Mutations in an antibody Fv against 6-O-methylguanine-DNA methyltransferase

The starting design was an antibody Fv seated against the N-terminal region of a Debaryomycetaceae 6-O-methylguanine-DNA methyltransferase. All structures and outcomes here came from comparing computed models, and none was measured.

Target: MKITDESKVFYHSVYALIGKIPYGKVTSYGHIAYLLNRPQNSRLVGSSLKHLKFIAESLNREANPEDIIEPESVPWWRVISSAGKISPRGNSDNESRQARFLREEGVEVSNAYRIDLEKYGWFPDEVDF

Starting design: VH: EVQLVQSGAEVKKPGSSVKVSCKASGYSSDILKLSWVRQAPGQGLEWMGEIIPMFGDAYYAQKFQGRVTITADESTSTAYMELSSLRSEDTAVYYCARMGPLMDLGLAYWGQGTLVTVSS VL: NFMLTQPHSVSESPGKTVTISCTRSSGSIERSYVQWYQQRPGSAPTTVIYRDNERPSGVPDRFSGSIDSSSNSASLTISGLKTEDEADYYCQSWDDIDEVEVFGGGTKLTVL

The two are predicted to dock like this:
């Protein structure tokens, strides 16, 4: 699979922005897209996380050492739906892993995979890099 | 210059299915998102759904959930929209459309449209 | 999801200026960019405005877009109206809650 220069900039921006989400906080796919000034691309944000390992490997093949993306260091578990839910449609193993990672950070996750966005949400208007 | 070329017009009977193709050409065509929009005669534009062709991740408007399937073949730069259980109200021109090259907001490039007529 | 309301039709004489409105029913018009598409009879839509007020290459500068937050609306303005501007015009924006594209009902512009 080939990733163009335009796509590389988008993916790097997504992962960098996700790295800014504070420990113990969550945000939504749509809010990440909003912060990137591409509000209608929330599904591309979701796809970027769903395929994180593959995309990182593709980007890393030509990257300078300072631009290497380590999938394990991207806090993908801090991104959930705008409804405050971990998706029930994905791989059930991935859903339980996301819930576990969030609980380890002190985030309350219900048995229905719901999170109180008033308590744990992170929705800034802008982010400085 | 990006071009989206769609398959030709089709006449279908109620209860059947139709599959419309949309081939991208023109320059390096990493299409991050491609949408399907239809227009019934004398009516406005109606969004049906979209796909992220690189991964095959498709999303549908609630109205069409369960009847529409959107797919892509990256090796041929072609996307497909299949609509099943056709009814007379599905008679429309079906368009594929994509975002601009810098992932600008909105649908910058449109195919020529495919007329699908559903009649008994 | 929200609705985008446009007048059904507008008409104006060549050389004059016309403005087509697009009012968002709920949530702020500023939450997502507004695009405008022109569709001539028998043809596919083409973009005349994206990101509220930007023109694609090849679109004349007599086409302009604007946002009015107080009325929760967007506008497409065409100055120096020409007979070839006679077309249907659609506004469009993204619903970031339901994650769908929303189109206005369309406006038929007649140039007399």
């Amino acid at each position: 699979m080939k990733i163009t220069d335009e796509s590389k900039v988008f993916y790097h921006s997504v992962y960098a922005l996700i790295g800014k989400i504070p420990y113990g906080k969550v945000t939504s796919y749509g809010h990440i897209a909003y912060l990137l000034n591409r509000p209608q691309n929330s599904r591309l944000v979701g796809s970027s996380l769903k395929h994180l390992k593959f995309i990182a490997e593709s980007l890393n093949r030509e990257a300078n050492p300072e631009d290497i993306i380590e999938p394990e260091s991207v806090p993908w578990w801090r991104v959930i739906s705008s409804a405050g839910k971990i998706s029930p449609r994905g791989n059930s193993d991935n859903e339980s892993r996301q819930a576990r990672f969030l609980r380890e950070e002190g985030v309350e996750v219900s048995n229905a995979y719901r999170i109180d966005l008033e308590k744990y949400g992170w929705f800034p208007d802008e982010v400085d890099f | 210059e990006v071009q989206l070329v769609q398959s030709g017009a089709e006449v279908k009977k109620p209860g059947s299915s139709v599959k419309v193709s949309c081939k991208a050409s023109g320059y390096s065509s990493d299409i991050l998102k491609l949408s399907w929009v239809r227009q019934a005669p004398g009516q406005g534009l109606e969004w049906m759904g979209e796909i992220i062709p690189m991964f095959g991740d498709a999303y549908y408007a609630q109205k069409f959930q369960g009847r529409v399937t959107i797919t892509a073949d990256e090796s041929t730069s072609t996307a497909y929209m299949e609509l099943s259980s056709l009814r007379s109200e599905d008679t429309a021109v079906y368009y594929c459309a994509r975002m601009g090259p810098l992932m600008d907001l909105g649908l910058a490039y449109w195919g020529q449209g495919t007329l699908v007529t559903v009649s008994s | 999801n929200f609705m985008l309301t446009q007048p059904h039709s507008v008409s104006e004489s060549p050389g004059k200026t016309v403005t087509i409105s697009c009012t968002r029913s709920s949530g702020s018009i500023e939450r997502s960019y507004v695009q405008w598409y022109q569709q001539r009879p028998g043809s596919a839509p083409t973009t005349v405005i994206y990101r509220d007020n930007e023109r694609p290459s090849g679109v004349p500068d007599r086409f302009s877009g604007s946002i009015d937050s107080s009325s929760n609306s967007a506008s497409l303005t065409i100055s120096g109206l020409k007979t070839e501007d006679e077309a249907d015009y659609y506004c469009q924006s993204w619903d970031d809650i339901d994650e769908v594209e929303v189109f206005g009902g369309g406006t038929k512009l007649t140039v007399l």

Binder residues carry VH or VL and are numbered sequentially along each chain; unprefixed residues are the target's. CDR-H2 lay along the helical stretch from R43 to I55, with VH F55 against H51, F54 and I55, and VH D57 paired with K50. R43 was held by salt bridges from VH E50 and VL E99 and by packing from VH I52 and VH Y59. CDR-H3 and the light chain met the loop from N37 to Q40, while CDR-H1 reached T4 and S7.

1. The first variant combined VH D30E/F55R with VL R31T. VH D30 had hydrogen-bonded to T4 and S7, VH F55 had rested against M1, H51, F54 and I55, and VL R31 had grazed P39. Predicted binding moved sharply downward from the start, which remained the running best. The Fv could not be placed reliably. A charge in a largely hydrophobic patch is a plausible cause, though no mutation was isolated.

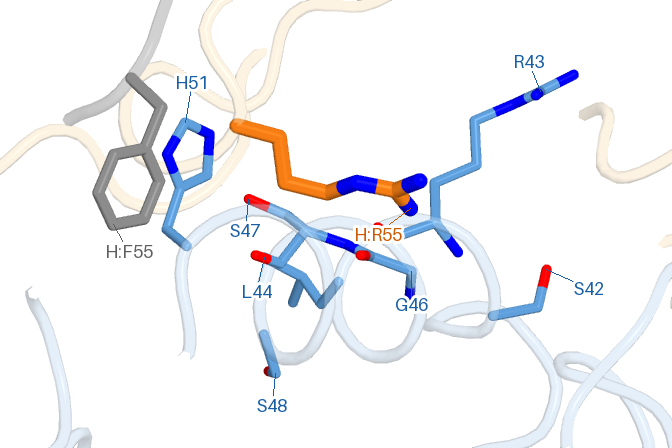
VH F55R, overlaid on the earlier pose near R43, L44, S47 and H51, with the old side chain gray, the new one orange and target residues blue. Here and below, any dashes link polar atoms that lie close in one sampled model; some don't hold up in repeat predictions, and the text doesn't count them.

2. VL Y33D replaced a tyrosine that lay against N37 and hydrogen-bonded to it. It seemed to leave modelled complex formation unaffected and was not kept. The aspartate only brushed N37 and P39, and VH D57 lost its hydrogen bond to S47, suggesting that neither the ring nor that bond was essential.

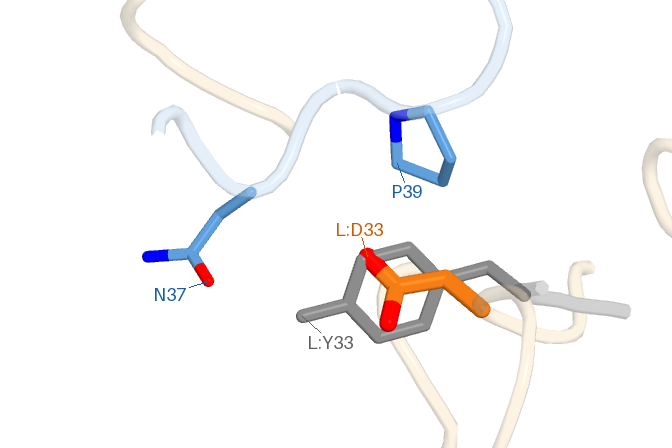
VL Y33D beside N37 and P39.

3. VH D57R reversed the charge of a residue that formed a salt bridge with K50 and hydrogen bonds with S47 and H51. It was expected to weaken the complex and was dropped. Those interactions disappeared, and the arginine sat near K50, where repulsion probably added to the cost.

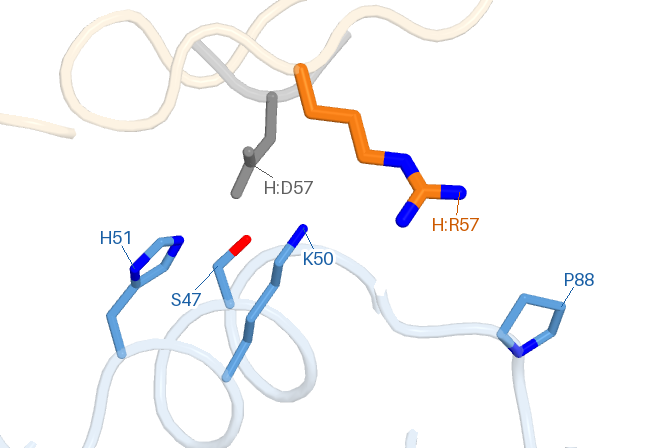
VH D57R with S47, K50, H51 and P88.

4. VH F55I exchanged the ring lying against M1, H51, F54 and I55 for a branched aliphatic side chain. It produced much looser predicted binding and was set aside. The isoleucine retained only H51. New packing of VH K33 on L44 and VH E74 on M1 apparently could not make up the difference.

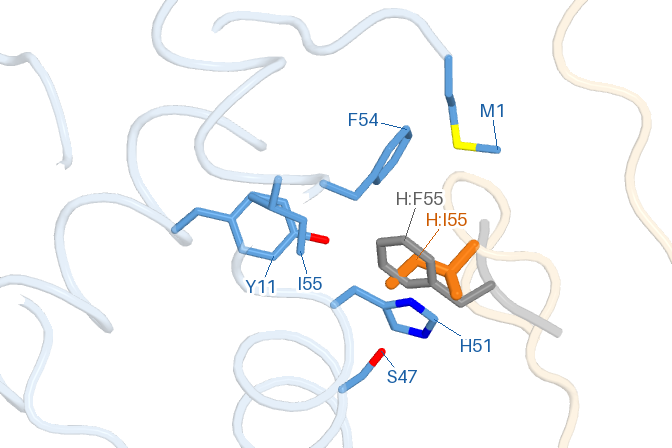
VH F55I among M1, H51, F54 and I55.

5. VH D30N removed the charge from the hydrogen-bond partner of T4 and S7. The model expected essentially unaltered binding, so the start stood. The asparagine stayed against T4 and bonded to the K2 backbone instead, while VH K33 gained a bond to N41. The charge seemed dispensable.

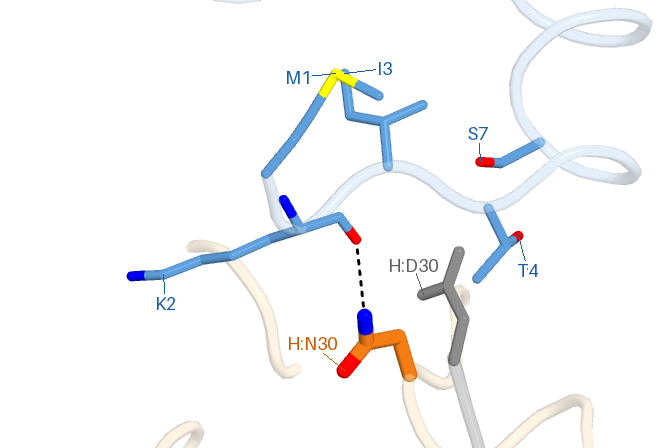
VH D30N near K2, T4 and S7.

6. VH F55V/Y59D came with VL Y33H, replacing the rings that met the F54 patch, R43 and N37, respectively. Predicted association seemed to hold, and the running best was unchanged. The valine reached H51, F54 and I55, the aspartate formed a salt bridge with R43, and the histidine skimmed N37 and P39. Unlike isoleucine, valine kept most of the hydrophobic patch covered, which may explain its tolerance, although the new salt bridge could have masked a loss.

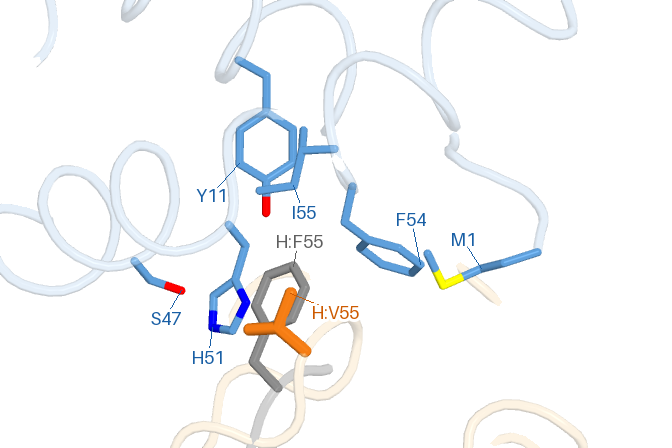
VH F55V among M1, H51, F54 and I55.

7. VH D57G removed the side chain that engaged S47, K50 and H51. Per the model, binding fell steeply, and the mutation was discarded. No dependable pose emerged to inspect. Taken with the arginine result, this suggested that the carboxylate itself mattered; glycine may also have loosened CDR-H2.

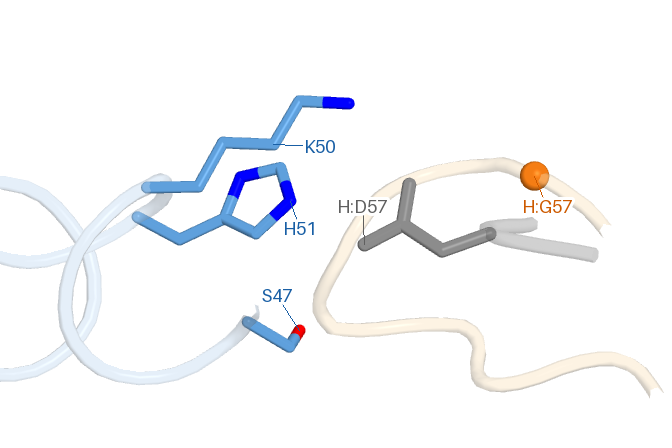
VH D57G, overlaid on the earlier pose beside S47, K50 and H51.

8. VH D30G stripped away the side chain bonded to T4 and S7. Computed complex formation appeared unaffected, and the aspartate was retained. Glycine made only glancing contact with M1, so these polar contacts probably contributed little.

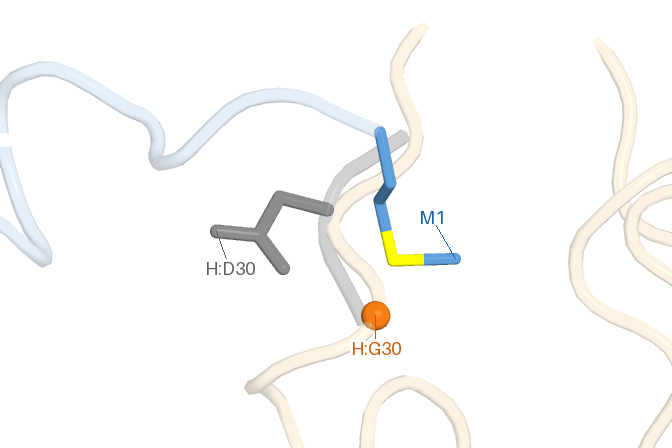
VH D30G near M1, with the old binder superposed on the new pose.

9. VH E50K put a positive charge in place of a salt-bridge partner of R43. This was predicted to weaken the complex and was not carried forward. The Fv adopted a different pose, in which the lysine had no consistent target contact. The pocket that received R43 had probably become less hospitable to it.

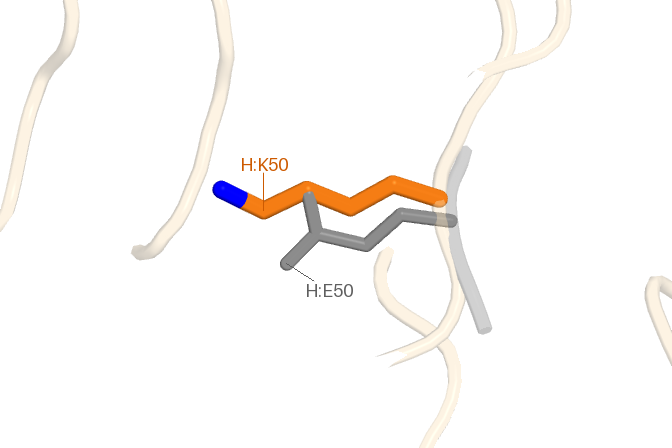
VH E50K, with the old binder superposed on the new pose.

10. VH M99D changed a CDR-H3 methionine that lightly touched N41 and L44. It gave tighter predicted binding and became the running best. The aspartate itself only grazed Q40 and N41, but VH M103 now settled against N41. A small adjustment of the loop may have been responsible, though the contacts explain little.

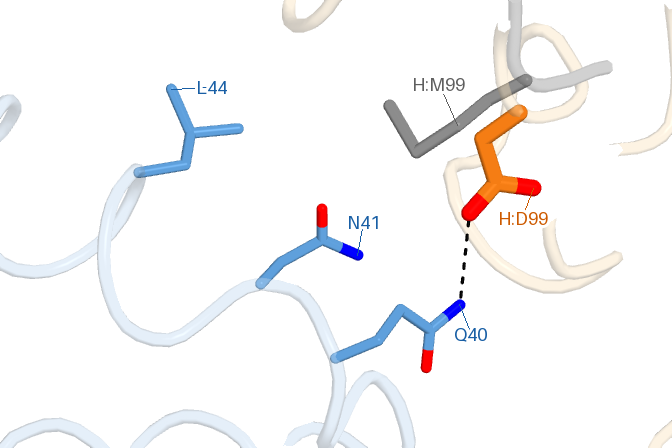
VH M99D near Q40, N41 and L44.

11. VH L105T altered a CDR-H3 residue with no persistent target contact. The model expected improved binding, and the mutation joined VH M99D in the running best. The threonine also stayed clear of the target, but VL Q35 gained a hydrogen bond to Q40 and VH D57 packed against K50. The effect was presumably indirect, perhaps through the seating of CDR-H3.

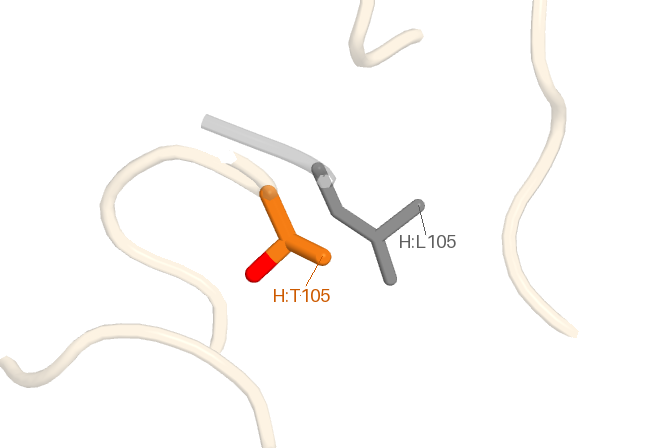
VH L105T in CDR-H3.

12. VH P101G replaced a CDR-H3 proline that just reached E6. Modelled association held steady, and the proline stayed. Glycine made no lasting contact. VH L102 gained packing against E6, F10 and R38, while VH M103 left F10 and VL W94 lost its bond to the P39 backbone, so gains and losses may have cancelled.

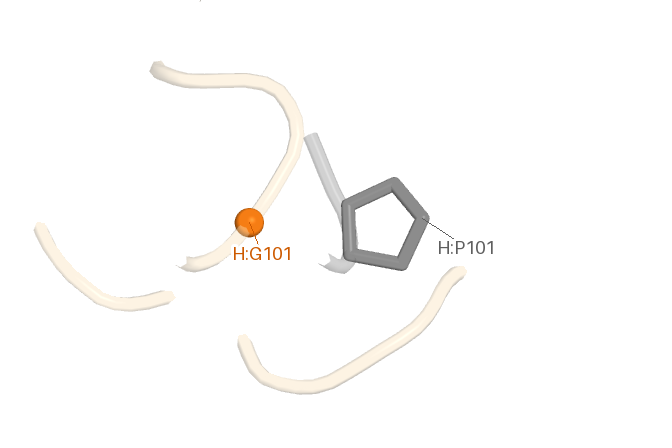
VH P101G in CDR-H3.

13. VL D52N neutralized a CDR-L2 residue that made no steady contact with the target. Predicted binding moved neither up nor down, and the variant was not adopted. The asparagine likewise found no partner, as one might expect outside the interface.

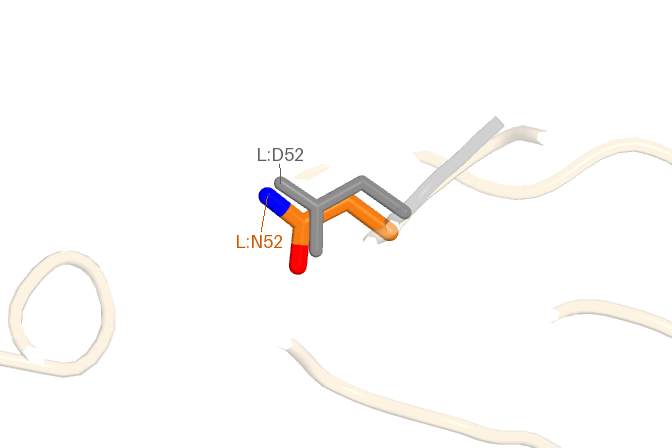
VL D52N in CDR-L2.

14. VH L32Y was combined with VL Y33R/D52N. In the running best, VL Y33 bonded to N37 and lay against P39, while the other two positions had no regular contact. The combination seemed to favor complex formation in the model, and all three mutations were carried forward. The arginine kept the N37 bond and extended along P39 and Q40; the other new residues remained unengaged. Elsewhere, VH E50 regained a lapsed salt bridge with R43 and the VH D104 backbone bonded to Q40, although VH K33 lost its bond to the Q40 backbone. The arginine's reach is an attractive explanation, and VL D52N had been neutral alone, but the contributions could not be separated.

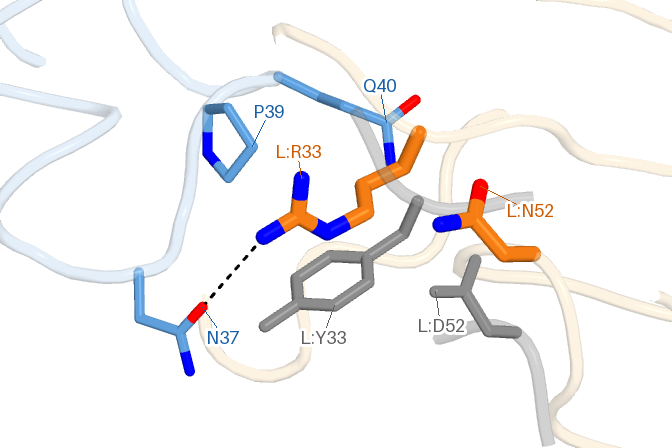
VL Y33R/D52N with N37, P39 and Q40.

15. VL W94R/D96Y/E99L remodelled CDR-L3. VL W94 had lain against Q40 and R43 and bonded to S42, VL D96 had bonded to S42 and S82, and VL E99 had held R43 by a salt bridge and a backbone hydrogen bond. The set was expected to weaken the complex greatly and was rejected. The new arginine sat near R43, the tyrosine leaned on P39, and the leucine kept the backbone bond but could offer no charge. Removing two acids and adding a base near R43 was probably costly, as may have been the loss of the serine hydrogen bonds.

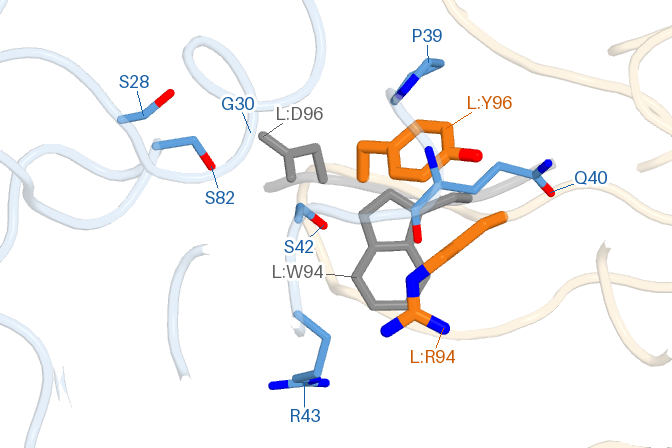
VL W94R/D96Y around P39, Q40, S42, R43 and S82.

16. VH I52L/D104I was tried with VL I97N. VH I52 had flanked R43, VH D104 had lain against R38 with its backbone bonded to Q40, and VL I97 had brushed S82. Computed binding was looser, and the running best stood. The leucine contacted R43 and L44 and the asparagine still brushed S82, but the isoleucine scarcely reached Q40. VH F55 also lost F54, and VH D57 its bond to H51. Losing an acid beside R38 may have hurt, though any of the three mutations could have contributed.

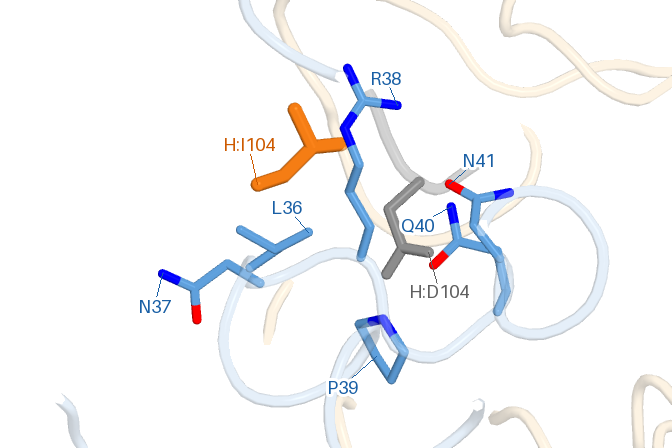
VH D104I beside the target stretch from L36 to N41.

17. VL S32M lengthened a CDR-L1 side chain that skimmed P39 and Q40. The model expected much the same binding, and the serine was kept. The methionine rested on P39 and hydrogen bonds appeared elsewhere, but VH L102 left E6 and VL W94 lost its bond to S42, apparently an even trade.

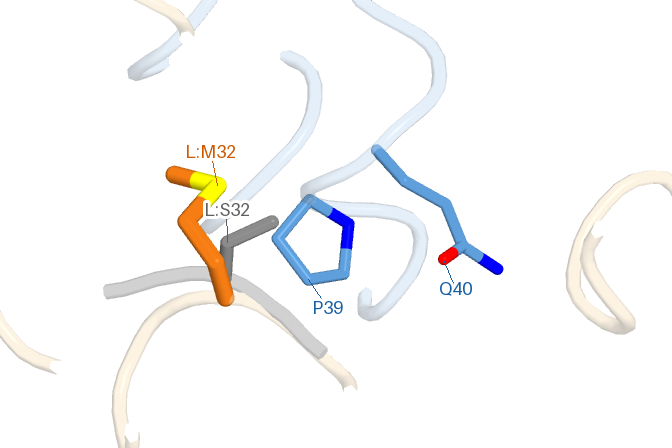
VL S32M beside P39 and Q40.

The best design overall was variant 14, carrying VH L32Y/M99D/L105T and VL Y33R/D52N. Its interface was modelled with confidence, and its predicted binding was far better than that of the start.

Final design: VH: EVQLVQSGAEVKKPGSSVKVSCKASGYSSDIYKLSWVRQAPGQGLEWMGEIIPMFGDAYYAQKFQGRVTITADESTSTAYMELSSLRSEDTAVYYCARDGPLMDTGLAYWGQGTLVTVSS VL: NFMLTQPHSVSESPGKTVTISCTRSSGSIERSRVQWYQQRPGSAPTTVIYRNNERPSGVPDRFSGSIDSSSNSASLTISGLKTEDEADYYCQSWDDIDEVEVFGGGTKLTVL

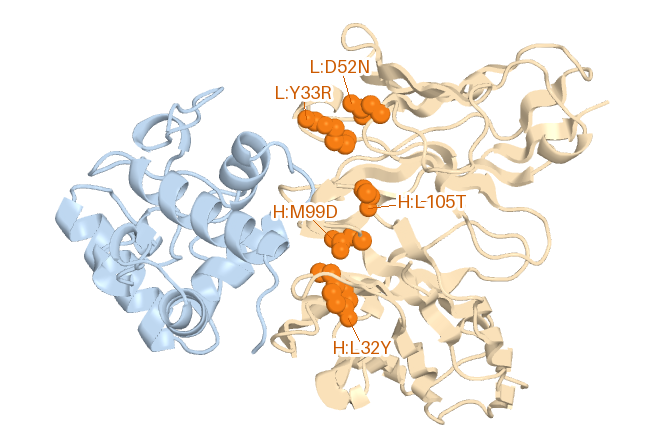
The final complex, with the target pale blue, the binder pale orange and side chains that differ from the start as orange spheres.

The predictions favored a binder that meets this target's basic residues with acids: VH D57 at K50 and H51, VH E50 and probably VL E99 at R43, and possibly VH D104 beside R38. They also favored hydrophobic cover of the patch around H51 and F54 from VH position 55. Phenylalanine supplied it, isoleucine fared far worse, and valine was tolerated in the one combination tried.

Along N37 to S42, the preferred design offered packing and hydrogen bonds from VL R33, VL Q35, VL W94 and VL D96, although their separate worth was not established. Aspartate at VH 99 and threonine at VH 105 were preferred to the larger hydrophobic residues they replaced, despite little direct contact, while VH 30 accepted asparagine or glycine. The changes to avoid, on these predictions, were placing positive charge near R43 or K50, removing the VH D57 side chain, and uncovering the hydrophobic patch.